# Editing a helical minibinder against a bacterial CoA-binding domain protein

The surface this binder covers, on a bacterial CoA-binding domain-containing protein, is made of two helical stretches, nearby loops and a bit of strand. It mixes charged, polar and nonpolar side chains.

Target sequence: MSQERVVIIGASDNPERYSHRALLLLRKHGHEVVPVHPKLAEIEGVPVVTDAGLVTGPVDTVTMYVGAAISSGLQEKIIAMKPKRVIFNPGAENAILEDALQKAGIACEEACTLVLLNTGQF

The starting binder, 82 residues long: SRRIRRRLRRYVDRKVDKILDRLERRFGRMSRRKRRRIKRRLMRYFDDLYEDALRARRRGPKGIDEFLTPLYYYGKLLYKNN

Backbone model:
């Protein structure tokens, strides 16, 4: 049974990418994952949502794996998800977006999701 | 093999020292005891994930750099949570 429902923005089918490894590790820890990518249909048997605005249902965590150029266009979609928190992984930092999300009552942290999972801090 | 593990561990040990230097430059100096404690935890992370580190090494310098990124962030986490 899933402990959290986690949206992965910038999911990947490349096993060498952080977001792909995060998808696998999140599932290994019993979390439900909702991968988001504009062109992929599935990753490791999990259906991919092609746009963040199409994510429905409760969201506990959004984990960001896209850079600021892409994530700056996602503000309203992330706020609409009403996640309890957003994690900005290495290279995904976006100070303007973080400020906007915090003003909307959404907790933000800059962290590595793999480290949080591997150390029991997720 | 044991020789490969020993060489990779020495390489990671040197990189962990660089990570600790970077953390001190950005967030302030730490006591010798705190630095040693954090280093021990980072090296244990490597030891526990050796197979992942080995696969990363086989992908060349870019692969090993990707493995080192988590170590920096774990070090940062340990530094701040004291």
């Amino acid at each position: 049974m899933s402990q959290e429902r986690v949206v992965i923005i910038g999911a990947s089918d490349n096993p060498e990418r952080y977001s792909h490894r995060a998808l696998l590790l999140l599932r290994k820890h019993g979390h439900e994952v909702v991968p988001v990518h504009p062109k992929l249909a599935e990753i490791e048997g999990v259906p991919v949502v092609t746009d963040a605005g199409l994510v429905t249902g409760p969201v506990d965590t959004v984990t960001m794996y896209v850079g600021a150029a892409i994530s700056s266009g996602l503000q309203e979609k992330i706020i609409a998800m009403k996640p309890k928190r957003v994690i900005f992984n290495p290279g995904a930092e976006n100070a303007i977006l973080e400020d906007a999300l915090q003003k909307a009552g959404i907790a933000c942290e800059e962290a590595c999701t793999l480290v949080l999972l591997n150390t029991g801090q997720f | 093999s044991r020789r490969i593990r020993r060489r990779l561990r020495r390489y990671v040990d040197r990189k962990v020292d660089k990570i600790l230097d970077r953390l001190e430059r950005r967030f302030g100096r730490m006591s010798r005891r705190k630095r040693r404690r954090i280093k021990r935890r980072l090296m244990r992370y490597f030891d526990d994930l050796y197979e992942d580190a080995l696969r990363a090494r086989r992908r060349g310098p870019k692969g090993i750099d990707e493995f080192l990124t988590p170590l920096y962030y774990y070090g940062k986490l340990l530094y701040k949570n004291n």

The structures and outcomes below all come from computation, and none has been checked at the bench. Edits are always to the binder, and each variant is made from the best design so far and compared with it. At the outset, the starting design has no reliable predicted position on the target.

1. D52E lengthens an acidic side chain in helix 2, where the old aspartate has no known contacts. Following this edit, the binder is predicted to bind about as tightly as before. E52 finds no lasting partner, and the starting design stays.

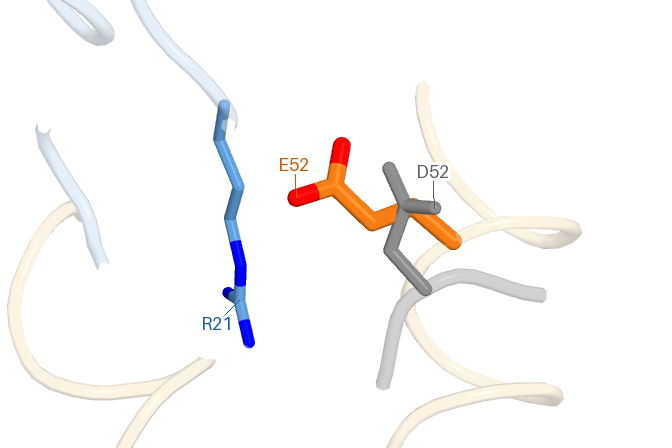
D52E near target R21, with the old side chain in gray, the new one in orange and target residues in blue. Each close-up shows one of several predicted models, with close polar atoms joined by dashes; a bond that most other predictions lack is treated as absent in the text.

2. P70W and Y74F change two helix 3 residues whose contacts are likewise unknown. With both engineered in, the target is expected to find the binder a looser partner. There is still no trustworthy pose to explain why, and both edits are dropped.

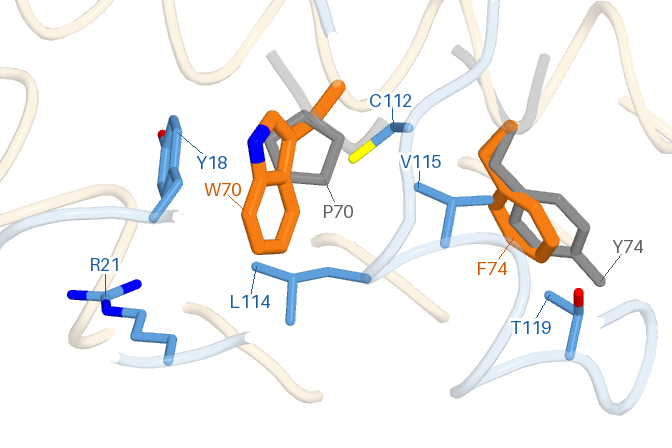
P70W and Y74F, with target Y18, R21, C112, L114, V115 and T119.

3. Y74A trims that same tyrosine, its partners still unknown, to a methyl group. Predicted binding goes down, so Y74 stays. The placement remains uncertain, but this lone edit suggests that the larger side chain contributes something.

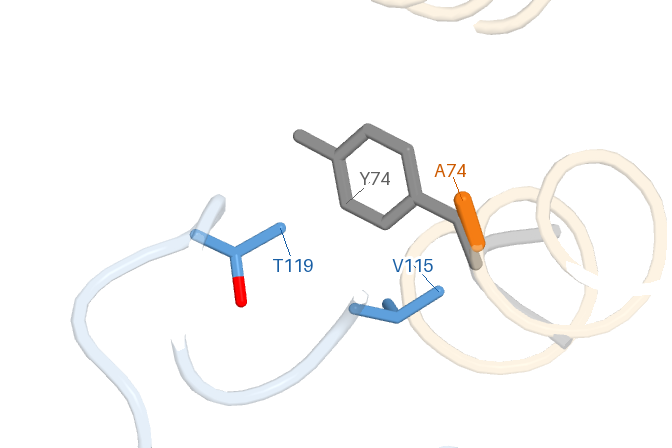
Y74A, with target V115 and T119.

4. L49G in helix 2 and E66S in helix 3 shrink two residues with no established contacts. In the model, the pair seems not to matter for binding. The binder still fails to settle on the target, and neither edit is kept.

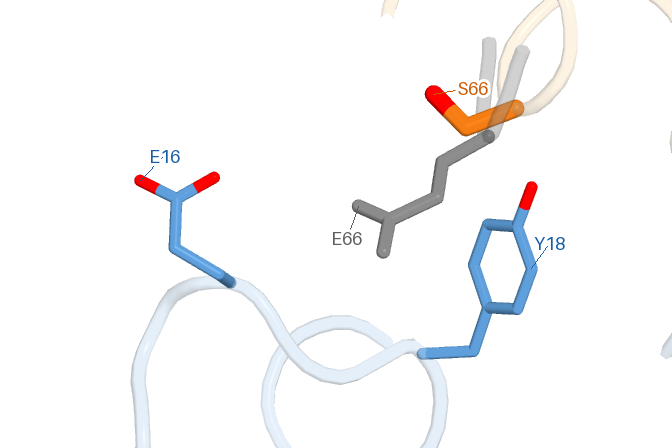
E66S, with target E16 and Y18.

5. E66M, K76R and N81Q replace three helix 3 residues, again without known partners. The binder ends up binding better in the prediction, and this becomes the best design so far. A clear pose emerges: M66 rests against target E16 and Y18 and makes a backbone hydrogen bond to Y18, R76 forms a salt bridge with target E110, and Q81 hydrogen-bonds to target Q121. Removing a negative charge near E16 may help, but no single edit can take the credit.

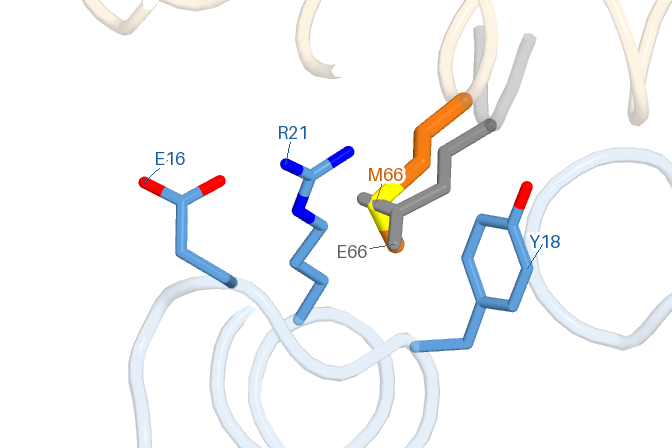
E66M, with target E16, Y18 and R21.

6. D52E returns in this new background, where D52 has no steady contact. Following the edit, the binder is expected to bind more tightly, and E52 is carried forward. It just grazes target R21, while binder Y73 gains a hydrogen bond to target E93 and packing against A111. The longer acid may help seat the whole binder, now that there is a pose to refine.

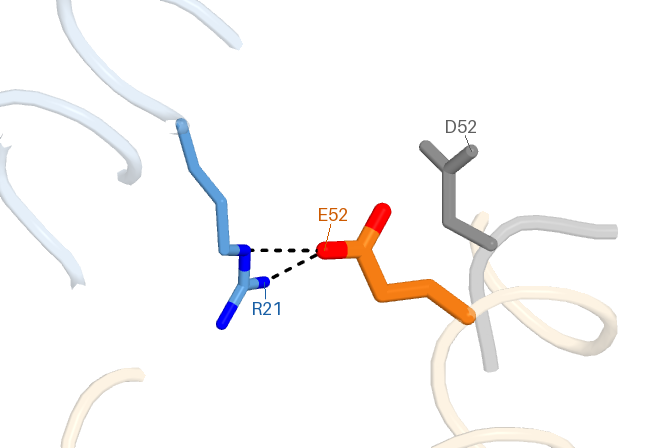
D52E, with target R21.

7. E52D shortens the residue grazing target R21, and Y74M replaces a ring lying on target V115 and T119. With these edits, the target is predicted to find the binder a far looser partner, and both are discarded. The pose is no longer dependable. D52 was compatible with a pose in variant 5, which casts suspicion on the lost ring without isolating it.

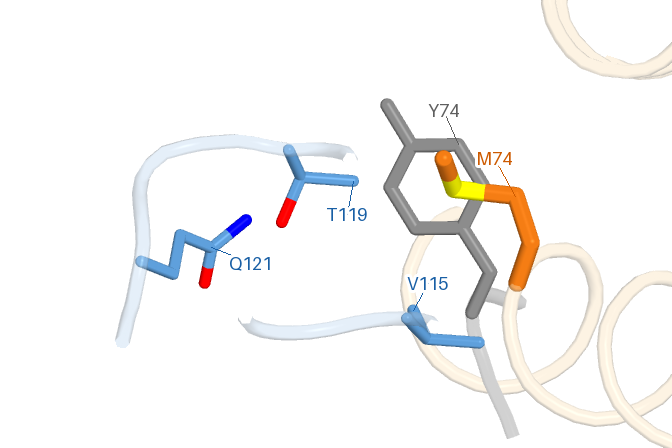
Y74M, with target V115, T119 and Q121.

8. L49Q swaps a helix 2 leucine that packs against target N118. Modelled binding goes up, making this the best design so far. Q49 packs against the same residue, so the contacts alone do not explain the gain, though an amide is plausibly a better neighbor for asparagine.

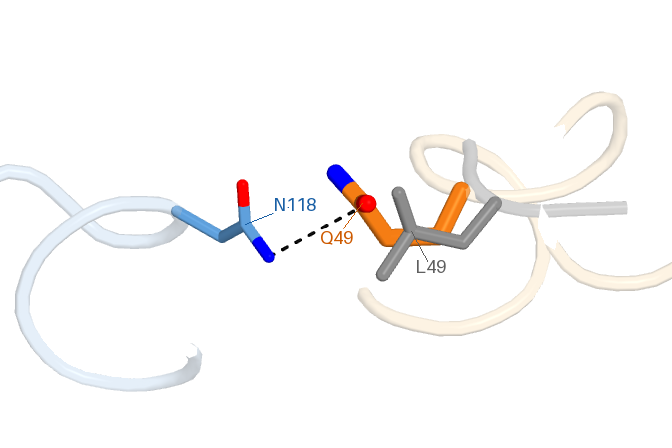
L49Q, with target N118.

9. Y73K replaces a tyrosine that sits on target P90, A111 and C112 and hydrogen-bonds to E93. The edit seems to hurt predicted binding badly and is rejected. The binder loses its defined position. Lysine could in principle pair with E93, but it probably cannot stand in for a broad ring on this largely nonpolar patch.

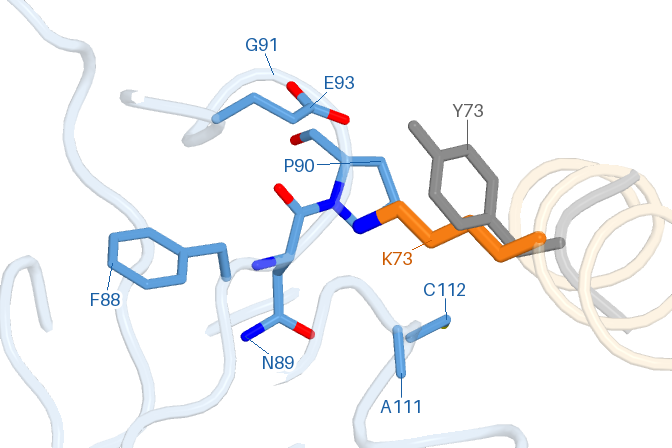
Y73K laid onto the earlier design's pose, with target F88, N89, P90, G91, E93, A111 and C112.

10. R76K alters the residue that forms a salt bridge with target E110. The binder ends up with worse predicted binding, so R76 stays. K76 keeps the bridge, and binder R59 even loses an unfavorable approach to target R21, so the contacts do not account for the drop. Arginine's broader charged group may simply hold the glutamate better.

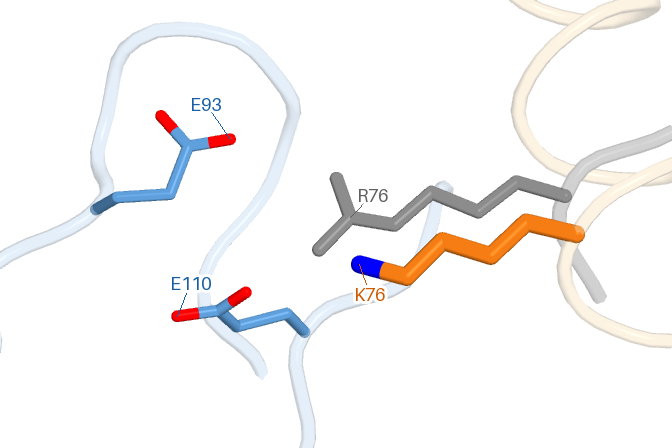
R76K, with target E93 and E110.

11. E52K, Y74V and Q81S come together. By now E52 forms a salt bridge with target R21, while Y74 covers target V115 and T119 and Q81 hydrogen-bonds to target Q121. Following these edits, the binder is computed to bind less tightly, and none is kept. K52 and S81 have no stable partners, and V74 reaches only V115. Binder M66 and L77 pick up packing, but Y45 loses target T119, Y73 its hydrogen bond and R76 its salt bridge. Charge reversal and shorter side chains may share the blame.

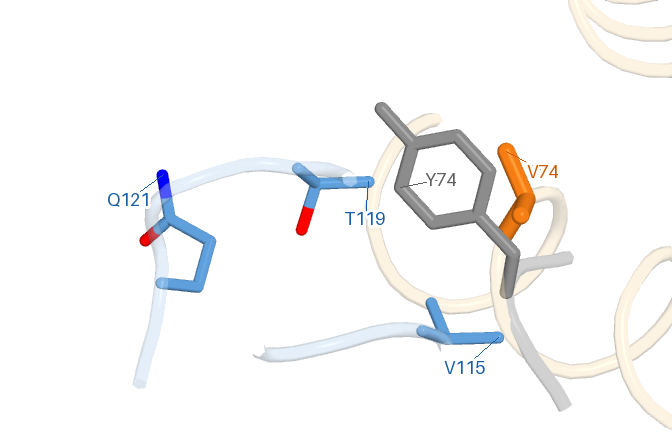
Y74V, with target V115, T119 and Q121.

12. Y45K replaces a helix 2 tyrosine that packs against target N118 and T119 and hydrogen-bonds to N118. With lysine here, the target is expected to find the binder a much looser partner, so Y45 stays. No convincing pose survives. The tyrosine probably matters because it offers both a flat packing surface and a polar tip.

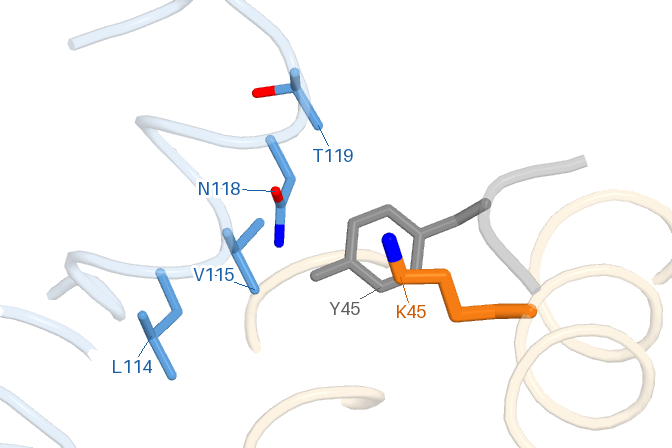
Y45K, with target L114, V115, N118 and T119.

13. Y45N and Y74Q put amides in place of the rings on target N118 and T119 and on V115 and T119, respectively. Predicted binding falls steeply, and the pair is dropped. The model can no longer place the binder reliably. Amides can hydrogen-bond, but they likely cover too little of this target helix.

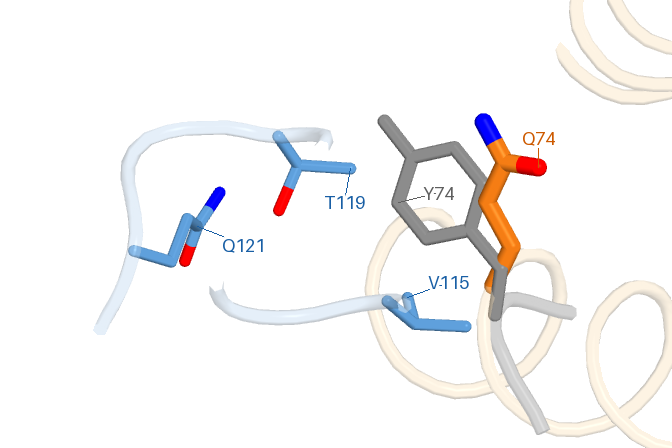
Y74Q, with target V115, T119 and Q121.

14. R25K changes a helix 1 residue with no steady target contact, and P70E replaces a helix 3 proline that touches target Y18 and C112. The pair seems to help predicted binding greatly, giving a new best design so far. E70 forms a salt bridge with target R21 and packs against V115, while K25 stays out of contact. The new charge pair is the likelier cause, and removing proline may steady the helix, though neither edit is tested alone.

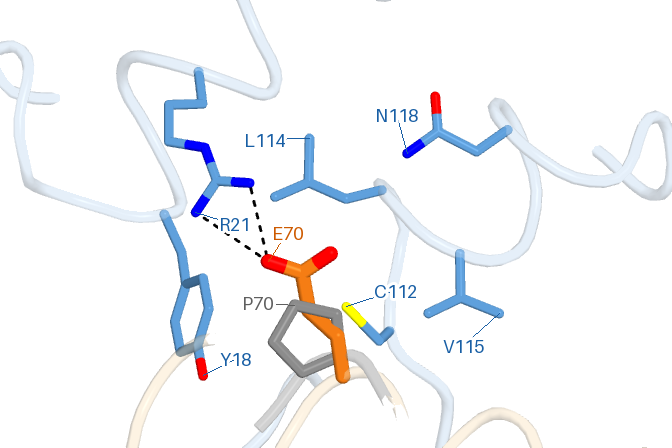
P70E, with target Y18, R21, C112, L114, V115 and N118.

15. Q49E charges a residue that now both packs against and hydrogen-bonds to target N118, and Y73I replaces the ring on target P90, A111 and C112, with its bond to E93. The binder ends up binding far worse in the model, and neither edit is kept. Its placement becomes uncertain. Together with Y73K, this hints that position 73 needs more than a greasy side chain, although Q49E may contribute.

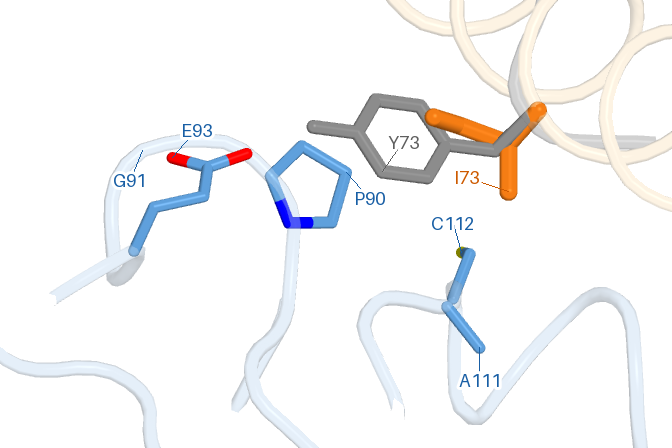
Y73I, with target P90, G91, E93, A111 and C112.

16. Q49N shortens the amide bonded to target N118, and M66L changes the residue that packs and makes a backbone hydrogen bond with target Y18. Following these edits, the binder is predicted to bind less tightly, so both are dropped. L66 preserves the Y18 contacts, but N49 only brushes N118, pointing to lost reach as the likelier cost.

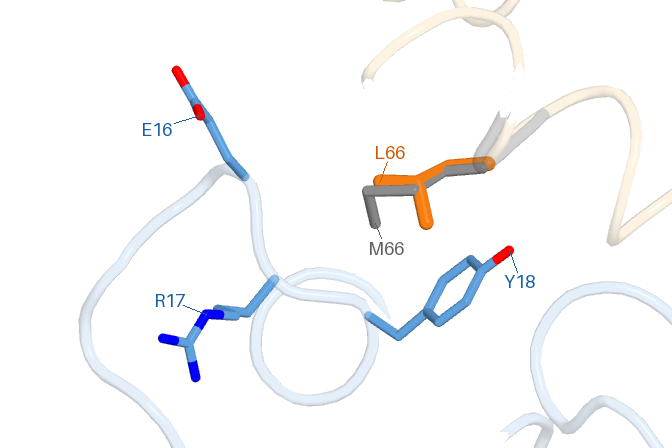
M66L, with target E16, R17 and Y18.

17. Q49R, Y73N and Y74F change the residues on target N118, on P90, E93, A111 and C112, and on V115 and T119, respectively. With all three, the target is expected to find the binder a far looser partner, and they are discarded. R49 and F74 retain their predecessors' contacts, whereas N73 loses A111 and the bond to E93. Binder M66 gains target E16, but Y45 slips off V115 and R59 moves away from E16 and R21. Losing Y73 is again the leading suspect.

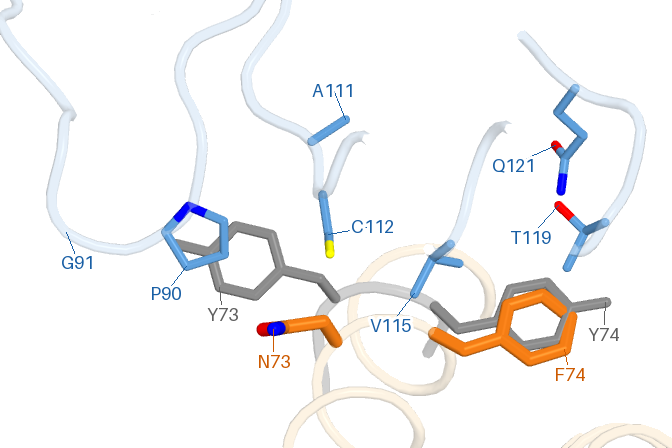
Y73N and Y74F, with target P90, G91, A111, C112, V115, T119 and Q121.

The best design overall is variant 14, which carries R25K, L49Q, D52E, E66M, P70E, K76R and N81Q. It has a confidently modelled interface and is predicted to bind far better than the start.

Final sequence: SRRIRRRLRRYVDRKVDKILDRLEKRFGRMSRRKRRRIKRRLMRYFDDQYEEALRARRRGPKGIDMFLTELYYYGRLLYKQN

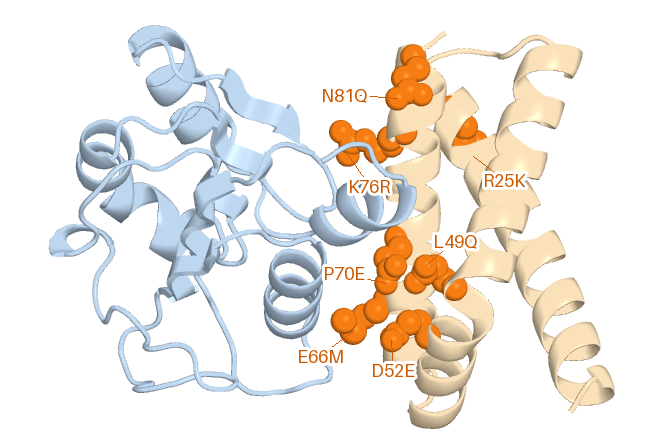
The final complex, with the target in pale blue, the binder in pale orange and side chains that differ from the start as orange spheres.

What does this target want? The predictions favor tyrosines at three binder positions in helices 2 and 3. Y45 covers target V115, N118 and T119, Y73 lies on P90, A111 and C112 while bonding to E93, and Y74 packs against V115 and T119. The evidence is most direct for Y45 and Y73, since Y74 is mostly changed alongside other residues.

Around these rings, the predictions favor long side chains with matching chemistry: glutamates at 52 and 70 for target R21, arginine at 76 for E110, and glutamines at 49 and 81 for N118 and Q121. An uncharged, nonpolar residue at 66 suits target Y18, while binder T69 and L77 add packing on P90 and Q121. They argue against replacing the tyrosines with smaller or flexible side chains, against shortening the polar residues that reach across the interface, and, less firmly, against a positive charge at 52 facing target R21.